# Fitting a nanobody to a bacterial DUF1311 domain-containing protein

A surface that mixes exposed hydrophobic side chains with carboxylates poses a chemical problem: a binder must cover the former without stranding the latter away from water or polar partners. The largely helical site on this bacterial DUF1311 domain-containing protein is such a surface. All structures and outcomes here come from a structure prediction model, and none has been tested experimentally.

Target sequence: MLFVLPGQGVGEEKGEKHPIDVWVDKCFDQAPQEYSLTQDLAILKCLAQAYEMWDKELNKVYKKLMQQLNRTEKKLLKDSQRKWLVYRDAEFKFIDTWQDLPGFDAAFLRYTRKIEIIRSRVSQLELYLRKDTEE

Starting nanobody: QVKLEESGGGLVQAGGSLRLSCAASGRTSDLFKMGWFRQTPGKERELVAAIYWRLGSTHYADSVKGRFTISRDNAKSTVYLQMNSLKPEDTAVYYCAALLYLAGAYYWGPGTQVTVSS

Numbering runs sequentially along each chain, not by an antibody scheme. Replaced residues belong to the binder, and the residues they contact to the target. Each round modifies the template, the best design so far.

## 1. Phe32Ile + Arg54Lys

In CDR1, Phe32 rests against the target's Phe28, Ile43, Phe104 and Phe108; in CDR2, Arg54 touches Asp25 and pairs with Asp29. With these replacements, the binder may well bind much less avidly, and the template stays. No reliable pose emerges. Preserving hydrophobicity and charge seems insufficient, though either replacement could be responsible.

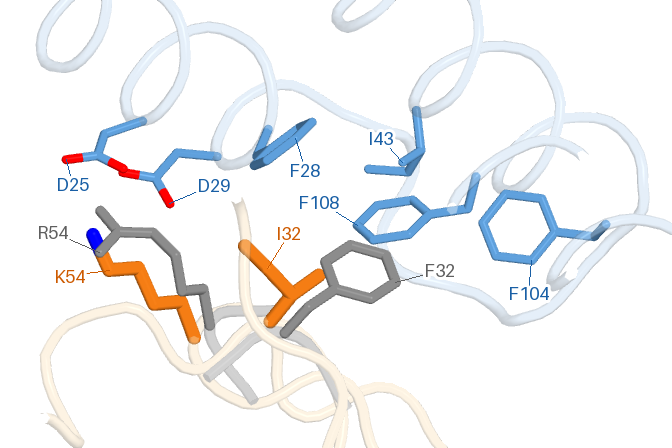
Phe32Ile + Arg54Lys near Phe28, Asp29 and Phe108, with old side chains gray, new ones orange and target residues blue. Here and below, any dashes link polar atoms that lie close in one sampled model; the text goes by what most predictions agree on, which may be fewer bonds.

## 2. Leu55Phe + Tyr101Trp

Leu55 in CDR2 contacts Asp29 and Gln39, and Tyr101 in CDR3 contacts Val24, Phe28, Leu47 and Thr112. The pair is predicted to favor binding and enters the template. Phe55 meets Phe28, Ala31, Gln33, Gln39 and Ile43, while Trp101 adds Asp21 and Phe108 to the tyrosine's partners. Larger side chains plausibly cover more hydrophobic surface, although their contributions cannot be separated.

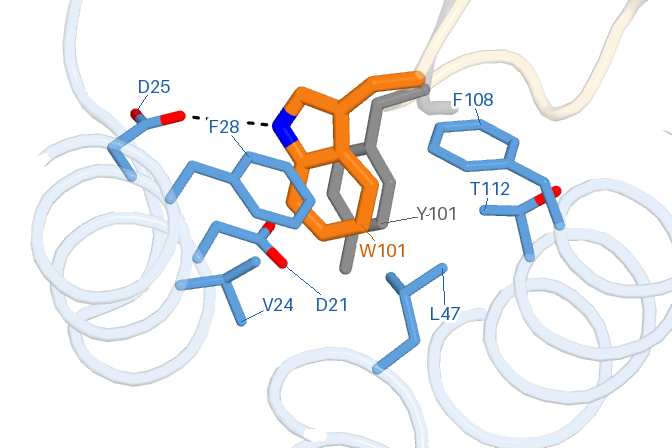
Tyr101Trp among target Val24, Phe28, Leu47 and Phe108.

## 3. Tyr52Arg

Tyr52 in CDR2 lies against Tyr35, Ile43 and Phe104 and hydrogen-bonds to Asp40. Its replacement weakens predicted binding and is dropped. Arginine forms a salt bridge with Asp40 and a hydrogen bond to Gln39, but leaves Ile43. Here the polar gains may not repay the lost packing.

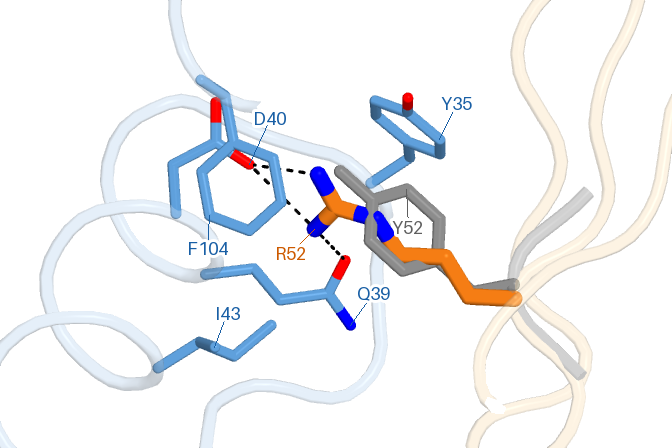
Tyr52Arg beside target Tyr35, Gln39, Asp40 and Ile43.

## 4. Leu100Ile + Trp101Phe

Leu100 only grazes Phe108, whereas Trp101 spans the patch around Phe28 and Leu47. Introduced together, the replacements are a large predicted setback and are discarded. Phe101 keeps all the tryptophan's partners except Asp21, and Ile100 still grazes Phe108. Such small contact changes hardly explain the loss.

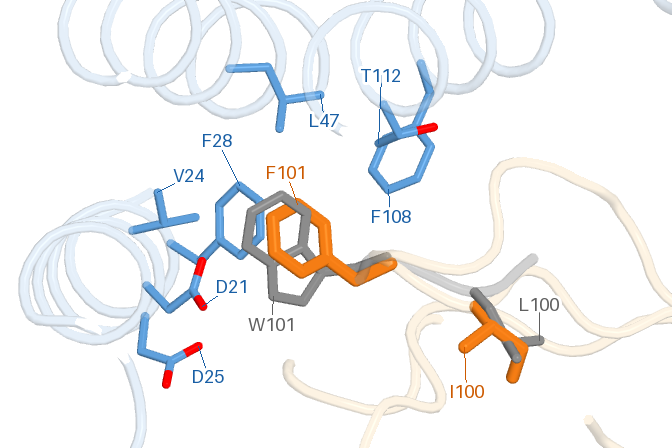
Leu100Ile + Trp101Phe with target Asp21, Phe28, Leu47 and Phe108.

## 5. Lys33Tyr + Tyr52His + Ala105Val

Lys33 forms a salt bridge with the target's Asp105, Tyr52 bonds to Asp40, and the binder's Ala105 brushes Leu109. With all three replaced, the binder is expected to bind far less avidly, so the template stands. The model cannot place the variant confidently. Removing the charge partner of Asp105 is one possible cause.

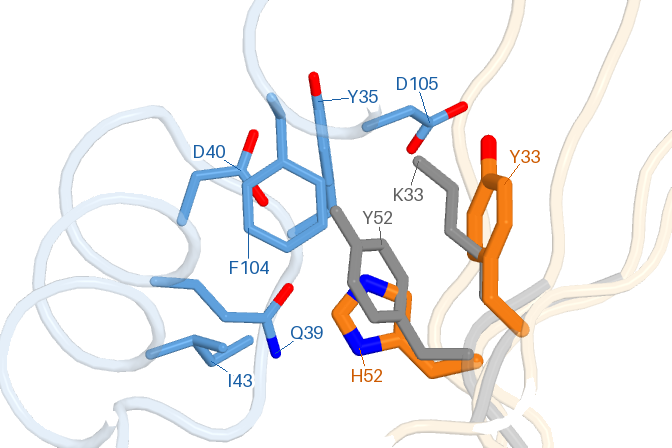
Lys33Tyr + Tyr52His laid onto the template's pose, near target Tyr35, Asp40 and Asp105.

## 6. Trp101Tyr + Tyr106Val

Trp101 covers the Phe28 patch, while Tyr106 contacts the target's Leu101, Asp105 and Leu109 and hydrogen-bonds to Asp105. This combination disfavors binding in the prediction and is set aside. Tyr101 loses Asp21, and Val106 touches Asp100, Leu101 and Leu109 but cannot make the hydrogen bond. Either the smaller ring or the missing hydroxyl could matter.

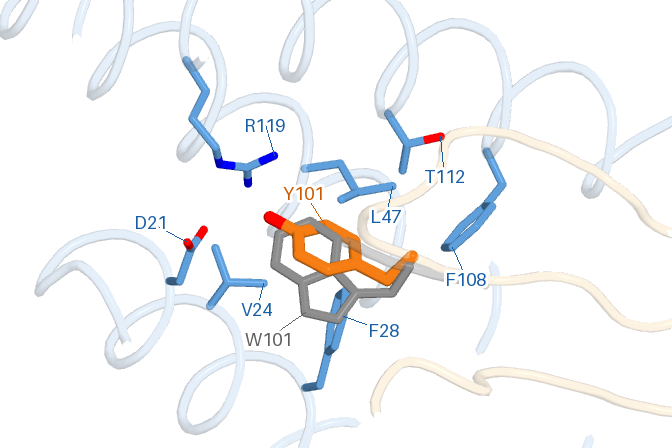
Trp101Tyr near target Asp21, Val24, Phe28 and Leu47.

## 7. Leu99Arg

Leu99 in CDR3 sits against Phe108 and Leu109. Arginine here greatly weakens predicted binding and is not retained. No dependable pose is found, probably because a long, charged side chain is costly to bury against these hydrophobic residues.

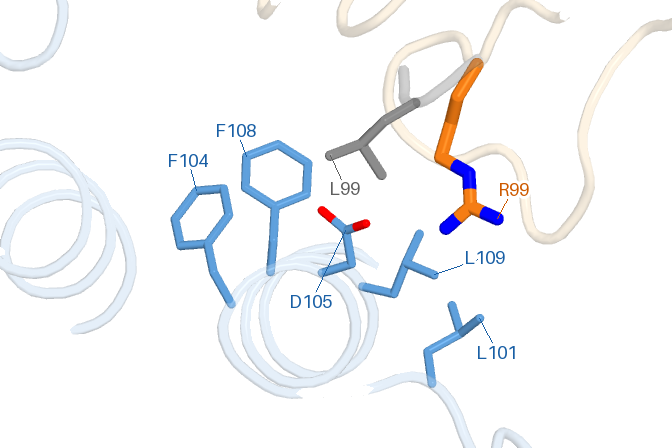
Leu99Arg beside target Phe108 and Leu109.

## 8. Gly104Pro

The binder's Gly104, in CDR3, makes a backbone hydrogen bond to Arg113. Introduced alone, proline is a predicted improvement and joins the template. Its ring packs against Thr112, Arg113 and Glu116 in place of that bond. Added surface and a stiffer loop are both plausible reasons.

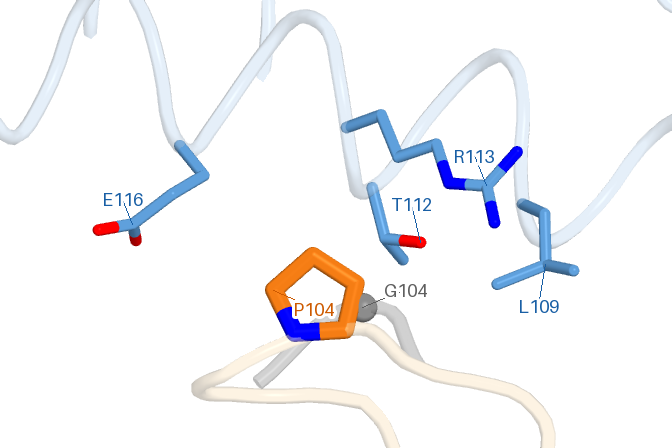
Gly104Pro beside target Thr112, Arg113 and Glu116.

## 9. Tyr52Phe + Ser57Tyr

Tyr52 hydrogen-bonds to Asp40, and Ser57 bonds to Gln39 while touching Glu34 and Tyr35. With these replacements, binding may well be far less avid, and the template is unchanged. The pose is too uncertain to interpret, but phenylalanine cannot bond to Asp40, and tyrosine may crowd the serine's space.

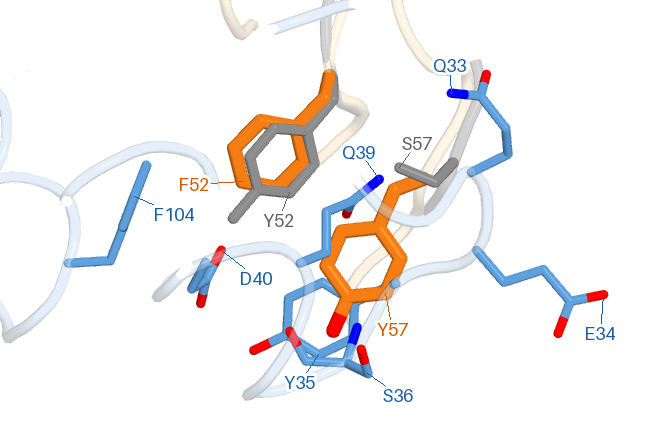
Tyr52Phe + Ser57Tyr laid onto the template's pose, near target Tyr35, Gln39 and Asp40.

## 10. Tyr52Arg

This replacement recurs, now alongside the binder's Pro104, with Tyr52 still contacting Tyr35, Asp40, Ile43 and Phe104. It is again predicted to disfavor binding and is dropped. Arginine engages Asp40 and Gln39 but releases Ile43, while the binder's Phe32 loses Phe28 and its Trp101 loses Leu47. Reduced hydrophobic packing may contribute.

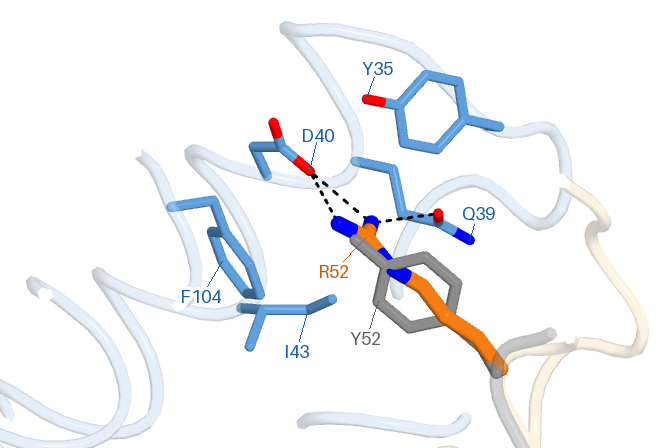
Tyr52Arg with target Gln39, Asp40, Ile43 and Phe104.

## 11. Leu31Ile + Tyr52Arg + Leu102Gly

Leu31 in CDR1 has no persistent target contact, Tyr52 bonds to Asp40, and the backbone of Leu102 in CDR3 bonds to Arg119. Together the replacements greatly strengthen predicted binding, and all enter the template.

Ile31 stays off the target, and Arg52 again engages Asp40 and Gln39. The Gly102 backbone bonds to Thr112, while the binder's Trp101 gains Ile115 and its Lys33 gains a hydrogen bond to Tyr35. Since arginine alone fares worse, the gain appears to require one or both companions; glycine may let CDR3 settle differently.

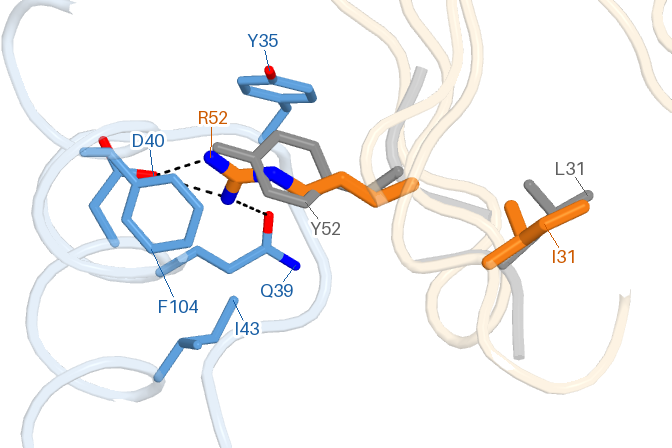
Leu31Ile + Tyr52Arg, shown with target Tyr35, Gln39 and Asp40.

## 12. Arg52His + Arg54Tyr + Phe55Gln

Arg52 pairs with Asp40, Arg54 pairs with Asp25 and Asp29, and Phe55 covers Phe28 and Ile43. Introduced into this binder, the trio is a severe predicted setback and is discarded. No trustworthy pose results, plausibly because CDR2 gives up its salt bridges and a hydrophobic ring at once.

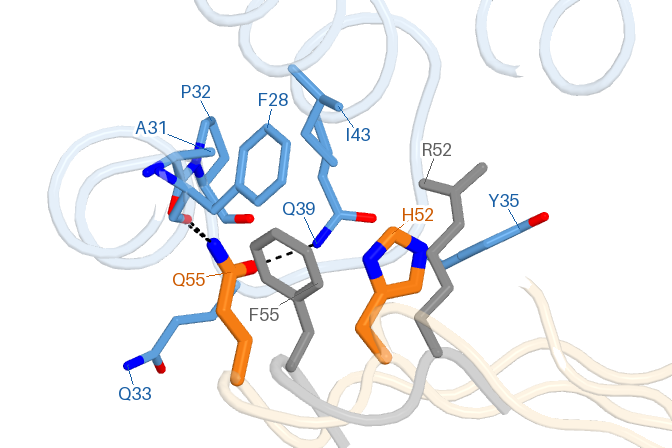
Arg52His + Phe55Gln near target Phe28, Tyr35, Gln39 and Ile43.

## 13. Ala50Phe + Arg54Thr + Ser57Asn

In CDR2, Ala50 brushes Tyr35, Arg54 bridges Asp25 and Asp29, and Ser57 bonds to Gln39. With these replacements, the binder may well bind much less avidly, so the template stays. Phe50 and Asn57 contact Tyr35, and Thr54 retains only Phe28. The lost salt bridges and Gln39 bond probably outweigh the added packing.

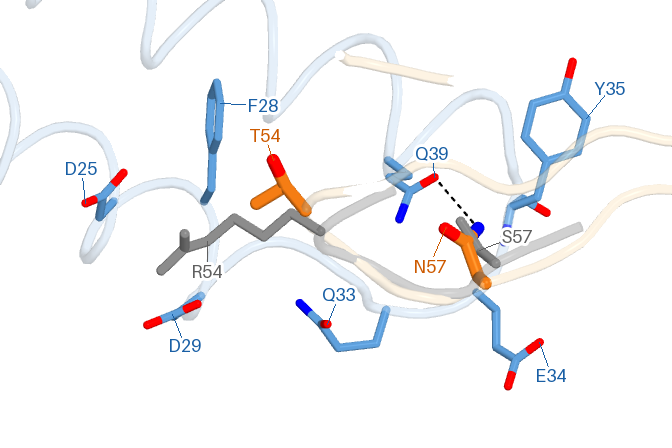
Arg54Thr + Ser57Asn near target Asp25, Asp29, Tyr35 and Gln39.

## 14. Leu100Ile

Leu100 makes only glancing contact with Phe108 and Leu109. This replacement is predicted to disfavor binding strongly and is dropped. Ile100 still skims Phe108, but the binder's Trp101 loses its hydrogen bond to Glu116, and its Ser57 the bond to Gln39. Branching next to the backbone may reshape CDR3. The same replacement could account for round 4, leaving the cost of Trp101Phe unknown.

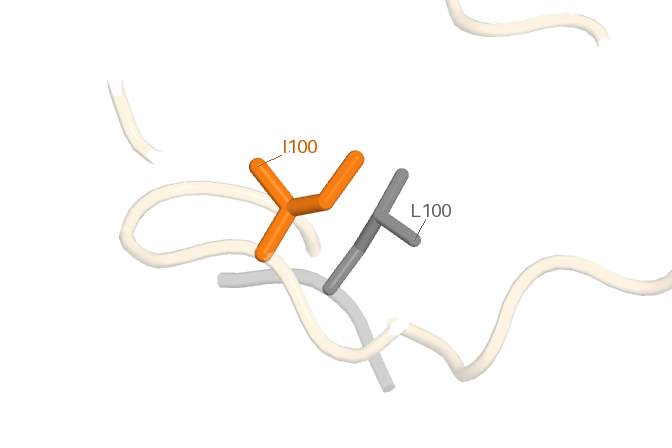
Leu100Ile, with no target residue close enough to be drawn.

## 15. Phe55Ile + Ala103Trp

Phe55 contacts Phe28, Gln33, Gln39 and Ile43, while Ala103 in CDR3 grazes Leu109 and Arg113. The pair weakens predicted binding and is not retained. Ile55 loses Gln33, and Trp103 merely brushes Leu109, suggesting reduced coverage at one position and unproductive bulk at the other.

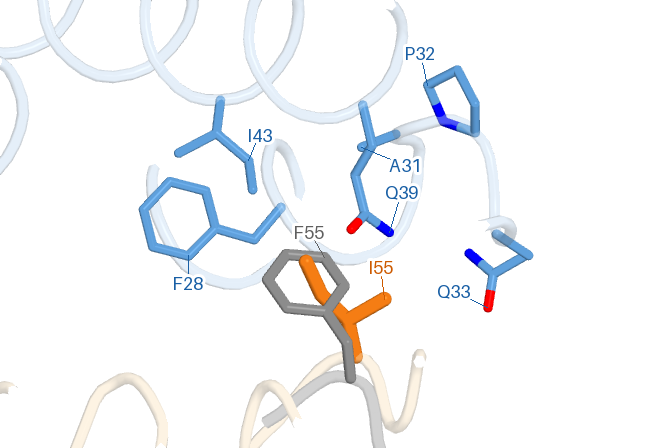
Phe55Ile among target Phe28, Gln33, Gln39 and Ile43.

## 16. Trp101Leu + Gly102Thr + Ala103Phe

Trp101 contacts Val24, Leu47, Thr112 and Ile115 and hydrogen-bonds to Glu116; Gly102 bonds to Thr112, and Ala103 grazes Leu109 and Arg113. Introduced together, the replacements are a large predicted setback and are discarded. The binder's Leu101 reaches only Phe108, Thr102 has no lasting partner, and Phe103 scarcely meets Leu109. CDR3 appears to lose much of its grip.

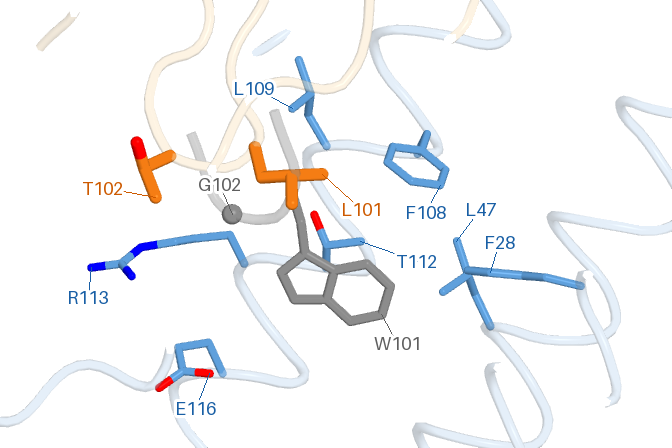
Trp101Leu + Gly102Thr near target Leu47, Phe108, Thr112 and Glu116.

## 17. Trp101Leu + Gly102Thr + Tyr106Lys

Trp101 and Gly102 hold the surface around Thr112, while Tyr106 touches the target's Leu101 and bonds to Asp105. With these replacements, the binder is expected to bind far less avidly, and the template stands. The pose shifts: the new leucine meets Phe28 and Phe108, Thr102 skims Glu116 and Arg119, and Lys106 pairs with Asp105. That salt bridge apparently cannot offset the contacts surrendered.

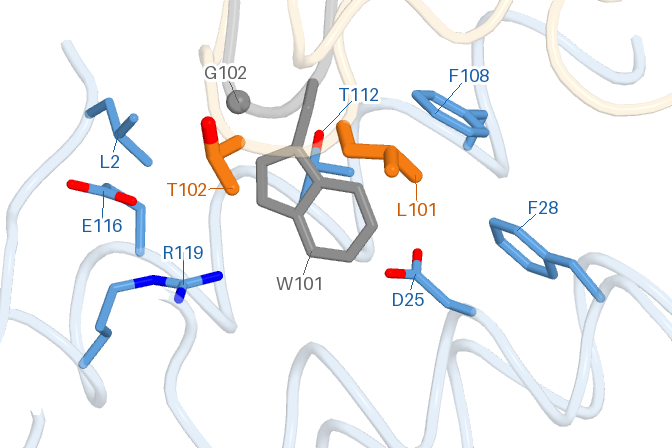
Trp101Leu + Gly102Thr with target Phe28, Phe108, Glu116 and Arg119.

## What the predictions favor

The best design comes from round 11 and carries Leu31Ile + Tyr52Arg + Leu55Phe + Tyr101Trp + Leu102Gly + Gly104Pro. Its interface is modelled confidently, and its predicted binding is far better than the starting nanobody's.

Final nanobody: QVKLEESGGGLVQAGGSLRLSCAASGRTSDIFKMGWFRQTPGKERELVAAIRWRFGSTHYADSVKGRFTISRDNAKSTVYLQMNSLKPEDTAVYYCAALLWGAPAYYWGPGTQVTVSS

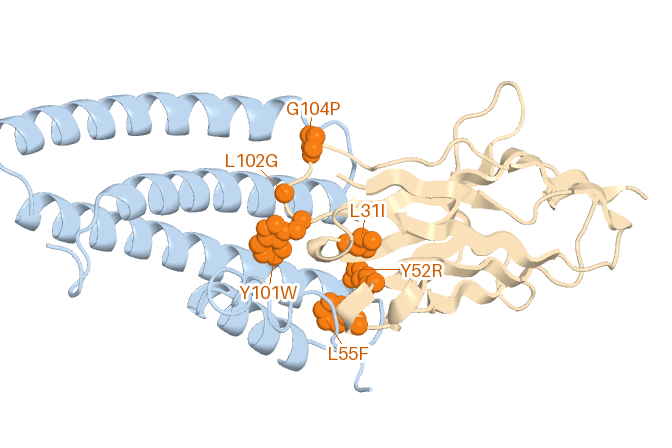
The final complex, with the target pale blue, the binder pale orange and side chains differing from the start as orange spheres.

The predictions favor broad hydrophobic coverage. The binder's Phe32, Phe55 and Leu99 cover the target's Phe28, Ile43, Phe104, Phe108 and Leu109, while its Trp101 extends across Val24, Leu47 and Ile115. Around these, the target's aspartates take cationic or hydrogen-bonding partners: Arg54 for Asp25 and Asp29, Lys33 and Tyr106 for Asp105, and Arg52 for Asp40, the last favored only in combination with Ile31 and Gly102. A small, polar Ser57 serves Gln39. In CDR3, proline at 104 and leucine at 100 are supported by single replacements, and glycine at 102 only in combination.

The clearest changes to avoid are arginine at binder position 99 and isoleucine at 100. Combinations that shrink the aromatic residues at 32, 55 or 101, remove Arg54 or enlarge Ala103 also fare worse in the predictions, although no single replacement within them is isolated as the cause, apart from Leu100Ile.